Fitting a nanobody to a ChrR-like cupin domain

The chemical problem at this site was to cover greasy side chains on a set of β-strands while accommodating the backbone groups and charged residues around them. Burying hydrocarbon is generally favorable, but burying a polar group without a partner carries a cost. The target was a ChrR-like cupin domain-containing protein from Polyangiales, possibly one domain of it, and the binder was a 121-residue nanobody. All structures here were generated by models, and the effects on binding were predicted from those interfaces rather than measured.

Target sequence: MELSVLRAHPDGGLTFLVRMREGARAERHGHPGGEETYVLTGKLRIDRRVDASNEPQPDATLSAGEYFFAPVGEVHEGFAVEETTFLVVAPGGIARP

Starting nanobody: QVQLVESGGGLVQAGGSLRLSCAASGFTSSILVVHWYRQAPGKEREWVAAIIIERGSTHYADSVKGRFTISRDNAKNTVYLQMNSLKPEDTAVYYCNVIELDDSLGQDSYWGQGTQVTVSA

Modelled complex:
Amino acid sequence: MELSVLRAHPDGGLTFLVRMREGARAERHGHPGGEETYVLTGKLRIDRRVDASNEPQPDATLSAGEYFFAPVGEVHEGFAVEETTFLVVAPGGIARP
Amino acid sequence: QVQLVESGGGLVQAGGSLRLSCAASGFTSSILVVHWYRQAPGKEREWVAAIIIERGSTHYADSVKGRFTISRDNAKNTVYLQMNSLKPEDTAVYYCNVIELDDSLGQDSYWGQGTQVTVSA
């Protein structure tokens, strides 16, 4: 996948663009400050989600123009159903599992 | 392996200037963000400035805007903080922080040891 940082946040968070090829997977990651996702083109499935209380959450599938919010402490993966470009706002950054 | 070395701190009179350096090596990604933070005794760490290495864009805390300039020298893998018109309230240990973002959405954060800046009245 390809990444481009657009804004660095004072708390170590990032605003960035992502381009994923069809069938690519964004590896399992956490969201210390939450995460906002907006799909510009393509289709992204946010899956394998677990909330801050370790409870499973349903998949979210996003087409172009759709928005998703991961609350603080959610851990999930992403899957590009097709070639996808999306914007991420992560106020606390992203954490490795 | 990643290494960060801050330098350029010291004692200076109010109104003076210093240039801090953050020499960085060992990164495997070109997607880097460099922050400067500072911490005075008994206070919480305060954000000062940031540069996005790939784009060259810069951002500043209101308390330093117009006085401090963050810049980079890619040939030397070094980021600078030029501090002008220094005030006693700028006295702190200054820390370089590098955020490395890889192409699998991995984010790592690295900190230097800090460099002391002391501004006398």

Numbering ran sequentially along each chain, without an antibody numbering scheme. In the starting model, the nanobody's CDR1, CDR2 and framework lay along target residues L3 to P10, while CDR3 reached target L14, F16, I94 and R96. Every swap was made in the nanobody and compared with the reference, the highest-ranked design up to that point, which was initially the starting sequence.

Round 1 combined V to L at position 33 in CDR1 with L to G at position 101 and D to N at position 102 in CDR3. The variant ranked far worse. In the reference, V33 rested on target A8, L101 sat among target L3, L14, F16 and I94, and D102 formed a salt bridge with target R96. Removing the leucine side chain was a plausible cause, but the variant could not be placed reliably and no swap was isolated.

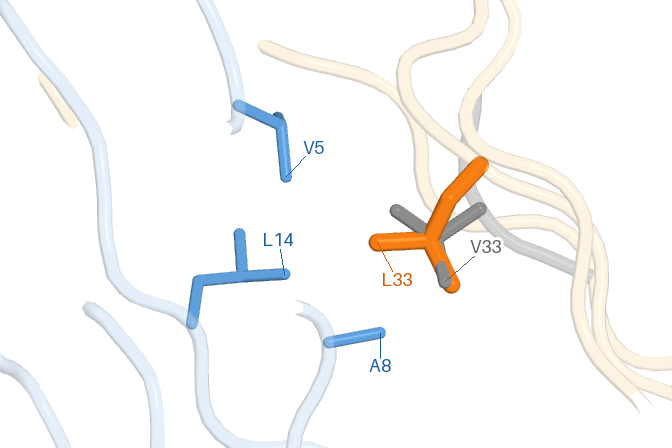
V to L at position 33 near target V5, A8 and L14, with the old side chain gray, the new one orange and target residues blue. Each close-up shows one of several predicted models, with close polar atoms joined by dashes; the description keeps to bonds found in a majority of the models.

Round 2 changed R to Y at position 55 in CDR2, which was predicted to be deleterious. Tyrosine preserved the hydrogen bond to target S4 but gave up arginine's contact with target L6, and binder L101 lost target L14. A rigid ring may have followed this strand less well than a long, flexible chain.

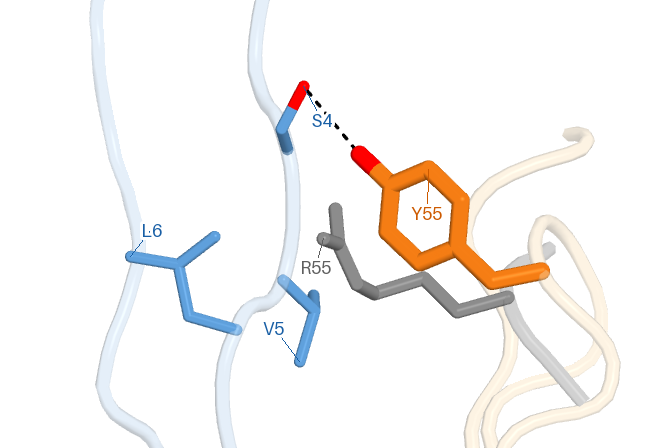
R to Y at position 55, with target S4, V5 and L6.

In round 3, D to S at position 103 and G to T at position 106, both in CDR3, ranked better and were carried forward. Position 103 only grazed target M1 and L3 either way. Threonine settled against target R96, which glycine had hardly reached, although R96 lost its salt bridge to binder D102 and its packing with binder D108. The new contact may have helped, but the two swaps could not be separated.

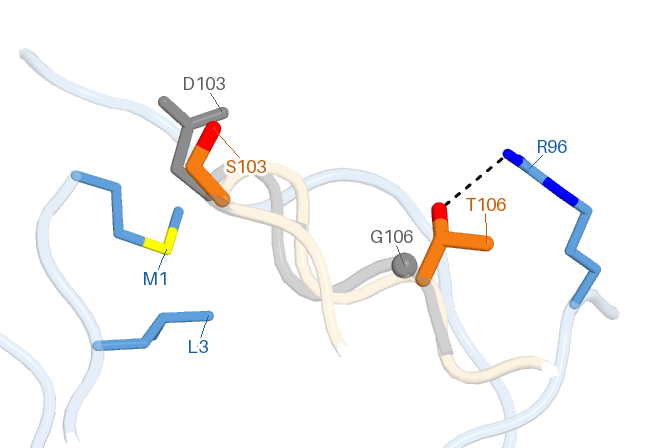
G to T at position 106 and D to S at position 103, with target M1, L3 and R96.

Round 4 made three swaps: H to T at position 35 in CDR1, and L to Y at position 105 and Q to D at position 107 in CDR3. The set was predicted to be strongly deleterious. H35 had been peripheral, L105 had covered target M1, L3 and F16, and Q107 had hydrogen-bonded to the backbone of target G12 and I94. Aspartate is shorter than glutamine and lacks its amide donor, but without a trustworthy pose that explanation remained a guess.

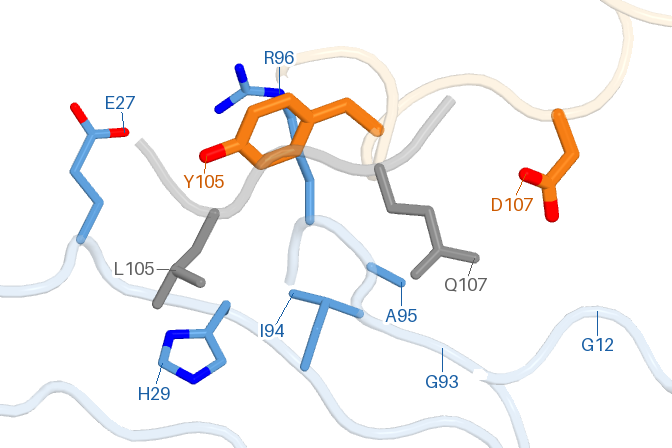
L to Y at position 105 and Q to D at position 107, overlaid on the earlier design's pose near target G12, H29 and I94.

Round 5 brought together A to P at position 50 in CDR2 with E to R at position 100 and L to Y at position 105 in CDR3. It ranked better and became the reference. Proline closed onto target A8, while position 100 had no lasting contact before or after. Tyrosine kept target M1 and F16, gave up L3, reached A26, H29 and I94, and hydrogen-bonded to E35, apparently suiting a greasy pocket containing a polar partner. Elsewhere, binder L32 met target V5, E54 bonded to target S4, Y37 moved its backbone bond from target P10 to D11, and I31 left target L3. Credit remained shared, though tyrosine alone now seemed an unlikely cause of round 4's result.

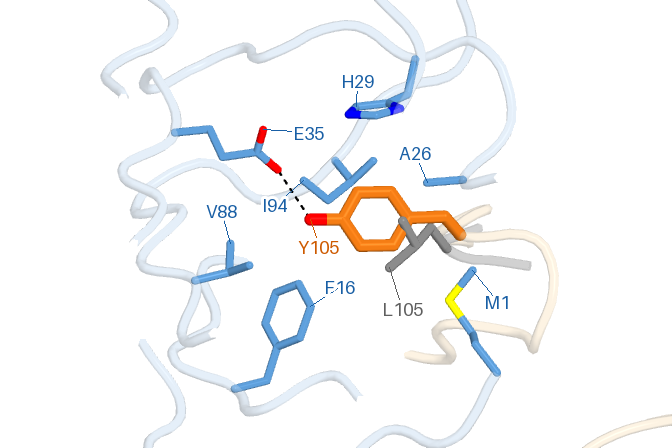
L to Y at position 105, with target M1, F16, A26, H29, E35 and I94.

Round 6 paired I to F at position 52 in CDR2 with I to V at position 99 in CDR3, and the pair ranked far worse. Phenylalanine added target A8 to isoleucine's contacts with V5, L6 and R7, while the shorter valine left target G12 and only brushed L14. Binder V33 lost target A8 and E54 lost its hydrogen bond, so the ring may have crowded its neighbors.

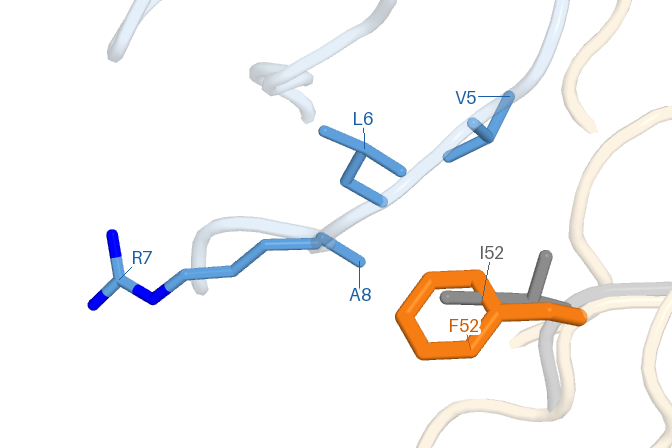
I to F at position 52, with target V5, L6, R7 and A8.

Round 7 tried I to Q at position 99 alone. The swap was predicted to be deleterious. Glutamine kept target G12 and L14 and added a hydrogen bond to the G12 backbone; binder L101 gained target I94, while V33 lost target A8. The extra bond perhaps failed to repay the cost of stripping water from an amide beside a leucine.

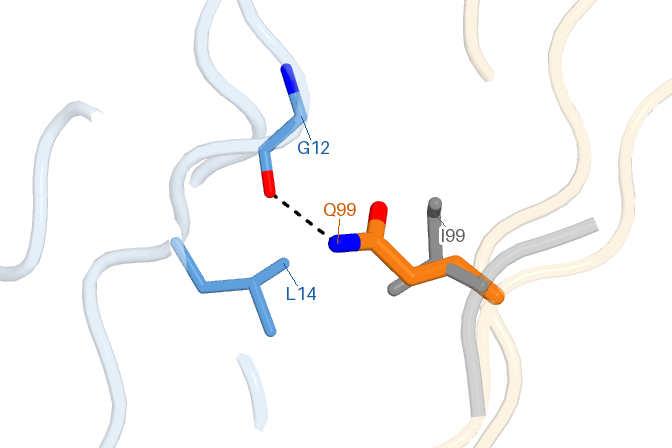
I to Q at position 99, with target G12 and L14.

Round 8 introduced L to Y at position 32 in CDR1, E to S at position 54 in CDR2 and Y to G at position 105 in CDR3. The result ranked far worse. Position 32 stayed on target V5, but serine lost the bond to target S4, and glycine vacated the tyrosine's pocket and its bond to target E35. Binder I99, L101 and S104 also lost contacts. A restored salt bridge from binder D102 to target R96 and a new backbone bond from Q107 to target I94 apparently could not compensate.

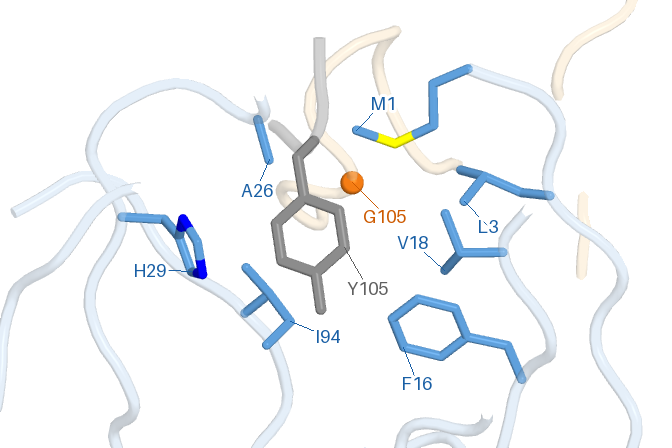
Y to G at position 105, with target M1, L3, F16, A26, H29 and I94.

For round 9, S to N at position 103 and S to R at position 104 in CDR3 were together predicted to be neutral, so the reference stayed. Position 103 still skimmed target M1. Arginine kept the backbone-to-backbone hydrogen bond with target E27 and added packing there. A bond between main chains can survive a change of side chain, which may explain the tolerance.

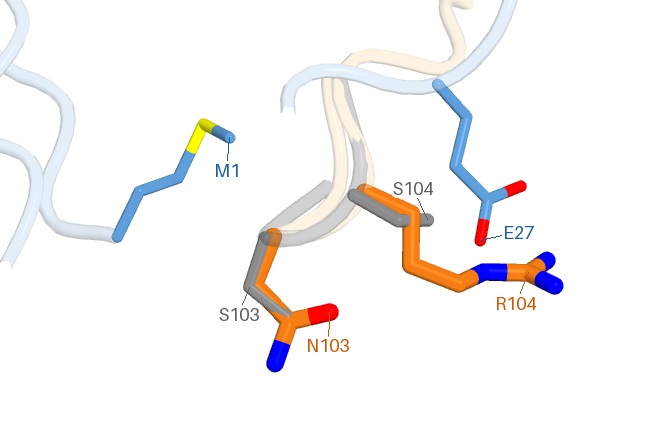
S to R at position 104 and S to N at position 103, with target M1 and E27.

Round 10, E to I at position 54 in CDR2, ranked worse. Glutamate had hydrogen-bonded to target S4, whereas isoleucine found no consistent partner. With no other contact changing, this suggested that the position benefited from a polar group able to reach the serine.

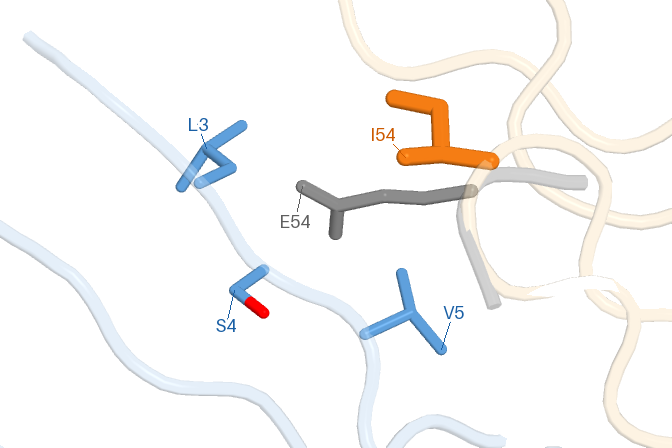
E to I at position 54, with target L3, S4 and V5.

Round 11 reverted Y to L at position 105, a swap predicted to be strongly deleterious. Leucine touched target M1, L3, F16 and A26 but lost H29, I94 and the hydrogen bond to E35. The bonds from binder E54 to target S4 and from binder S104 to target E27 also disappeared. This single swap isolated the tyrosine's value, which probably came from both its reach and its hydroxyl.

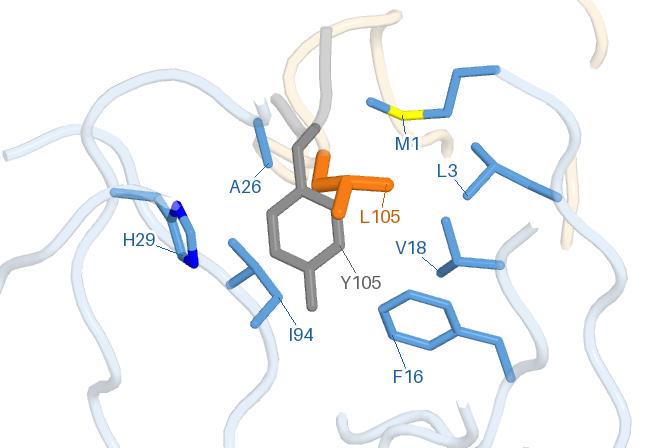
Y to L at position 105, with target M1, L3, F16, A26, H29 and I94.

Round 12 altered CDR3 with I to Y at position 99, Y to F at position 105 and D to A at position 108. Together they ranked far worse. Phenylalanine retained the pocket contacts but could not bond to target E35, and alanine removed the salt bridge to target R96. Y99 kept target L14 but left G12, and binder Q107 lost target G12 and G93. These simultaneous losses left the hydroxyl's own contribution unresolved.

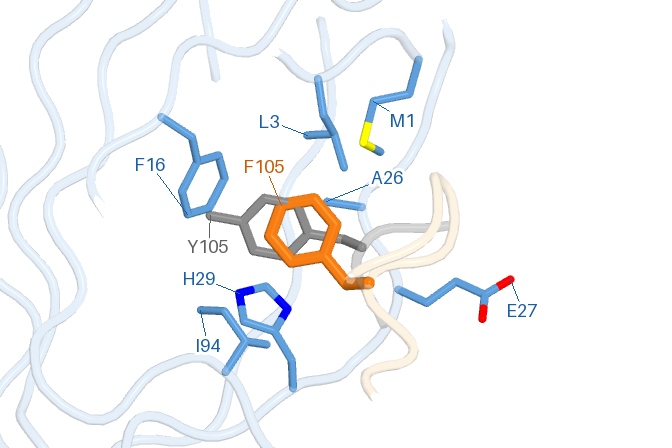
Y to F at position 105, with target M1, F16, A26, H29 and I94.

In round 13, L to I at position 32 in CDR1 and S to N at position 104 in CDR3 ranked about level with the reference and were not kept. Isoleucine held target V5 and gained L14, just as binder I99 lost L14. Asparagine lay against target E27 without the backbone bond. The gains and losses may have canceled.

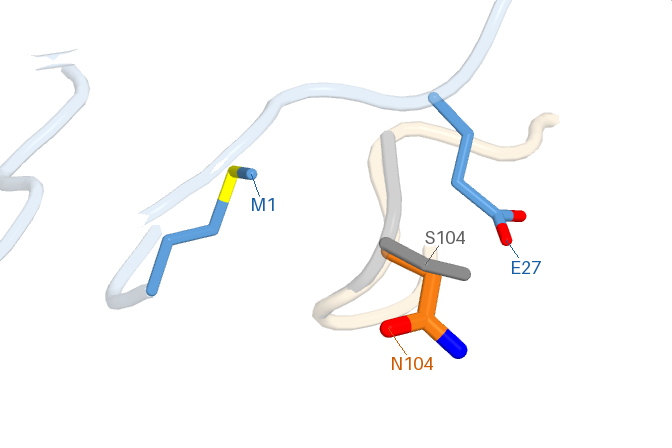
S to N at position 104, with target M1 and E27.

Round 14 changed L to V at position 32 alone. This was predicted to be beneficial, and the variant became the reference. Valine kept the contact with target V5, and binder Y105 now also reached target L3. A smaller side chain may have let the loops settle more closely, although the local contacts did not explain the gain.

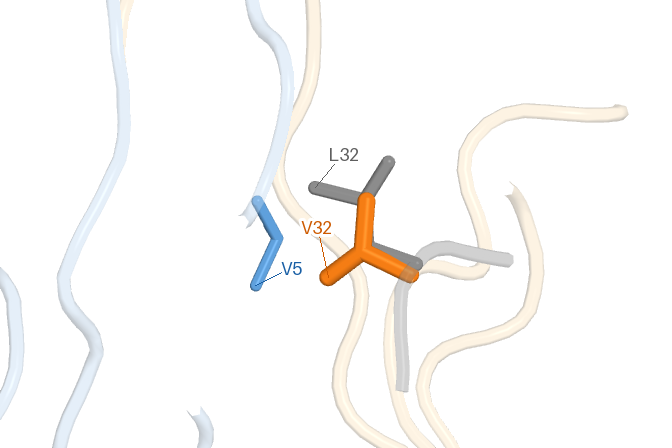
L to V at position 32, with target V5.

In round 15, I to P at position 52 in CDR2 ranked far worse. Proline kept target V5 but lost L6 and R7, and binder L101 slipped off target L14. Binder V33 gained target V5 and S57 formed a backbone bond with target L6, suggesting a rearrangement. Proline probably lacked the reach to span the strand and may also have distorted the backbone.

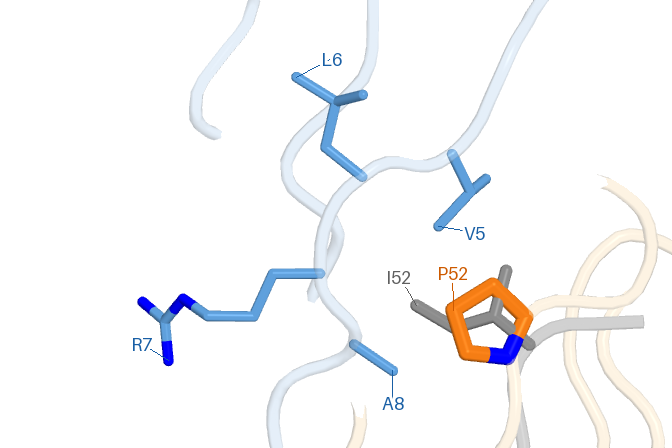
I to P at position 52, with target V5, L6, R7 and A8.

Round 16 combined H to S at position 35 in CDR1, I to F at position 52 in CDR2 and Q to Y at position 107 in CDR3. The prediction was strongly deleterious. Serine lost histidine's faint contacts, and phenylalanine exchanged target L6 for A8. Y107 gained target L14 and kept the backbone bond to G12, but lost the one to I94. Binder W47, R55 and I99 gained contacts, while P50 lost target A8 and Y105 lost target L3. As in round 6, the ring at 52 may have displaced a neighbor from A8, but it was never tested alone.

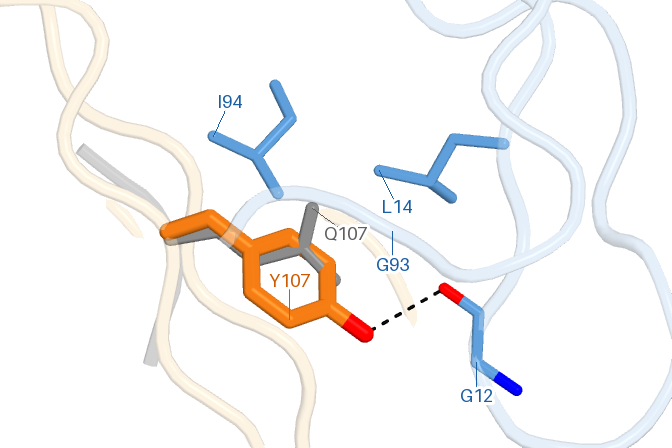
Q to Y at position 107, with target G12, L14, G93 and I94.

Round 17 joined Y to L at position 105 with Q to R at position 107 in CDR3, and ranked far worse. Leucine shifted toward target V18 and F86, without the bond to E35. Arginine abandoned target G12 and I94 for backbone bonds to A90 and P91. Binder V33 and H35 gained contacts, but E54, S104 and D108 lost their polar links. Since leucine alone had been costly in round 11, arginine's share was unclear.

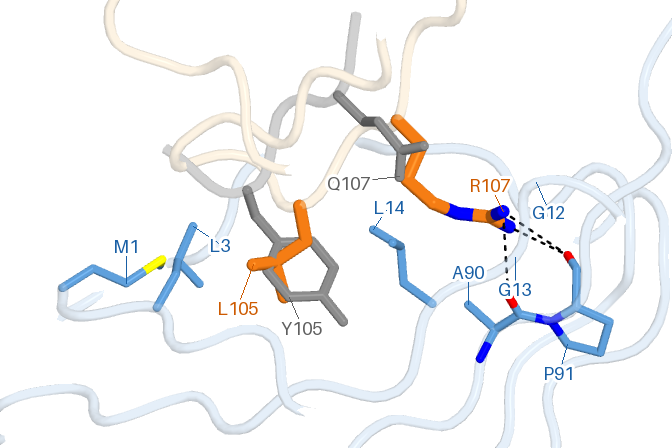
Y to L at position 105 and Q to R at position 107, with target L3, G12, L14, A90 and P91.

Round 18 made L to I at position 101 and S to G at position 104 in CDR3, which together were predicted to be strongly deleterious. Isoleucine retained target L3 and L14 but missed F16. Glycine kept the backbone bond to target E27 but lost the packing there. Either the altered branching or a more flexible loop could have been responsible.

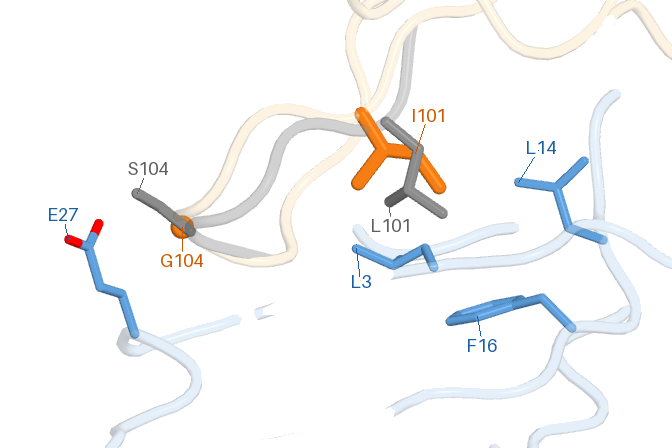
L to I at position 101 and S to G at position 104, with target L3, L14, F16 and E27.

The best design overall was the round 14 reference, which ranked far better than the start and had a confidently predicted interface. It carried V32, P50, R100, S103, Y105 and T106 from rounds 3, 5 and 14.

Final nanobody: QVQLVESGGGLVQAGGSLRLSCAASGFTSSIVVVHWYRQAPGKEREWVAPIIIERGSTHYADSVKGRFTISRDNAKNTVYLQMNSLKPEDTAVYYCNVIRLDSSYTQDSYWGQGTQVTVSA

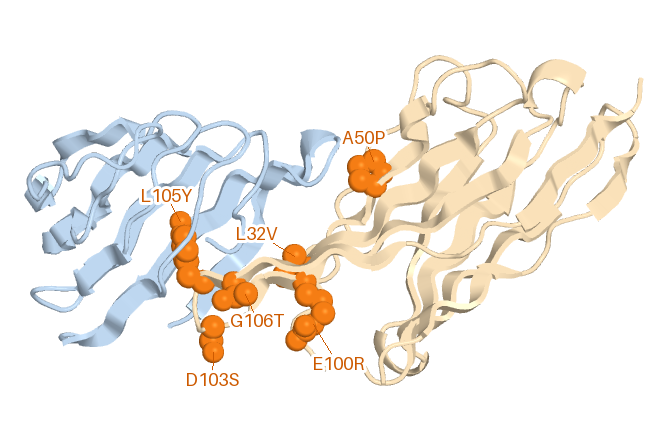
The final complex, with the target pale blue, the binder pale orange and side chains that differ from the start as orange spheres.

The predictions favored a hydrophobic CDR3 center with well-placed polar groups. The clearest preference was for tyrosine at binder position 105, contacting target M1, L3, F16, A26, H29 and I94 and bonding to E35. Beside it, the favored design kept L101 against target L3, L14 and F16, Q107 bonded to the backbone of target G12 and I94, and T106 and D108 at target R96, though none of these was tested singly.

Along the target's first strand, the predictions favored compact valine at binder position 32 against target V5, isoleucine at 52 across V5 to R7, glutamate at 54 for S4 and arginine at 55 over L6. Binder V33 and P50 covered target A8, while the unvaried framework residues Y37, R45 and W47 engaged target H9 to D11. Positions 103 and 104 appeared to tolerate several polar side chains.

The swaps to avoid, by these predictions, were leucine at 105, proline at 52, isoleucine at 54, tyrosine at 55 and glutamine at 99. Glycine at 101, 104 or 105 and phenylalanine at 52 were suspect, but appeared only in combinations. A new contact often came with losses elsewhere, and the predictions favored side chains that fitted while leaving the rest of the interface largely in place.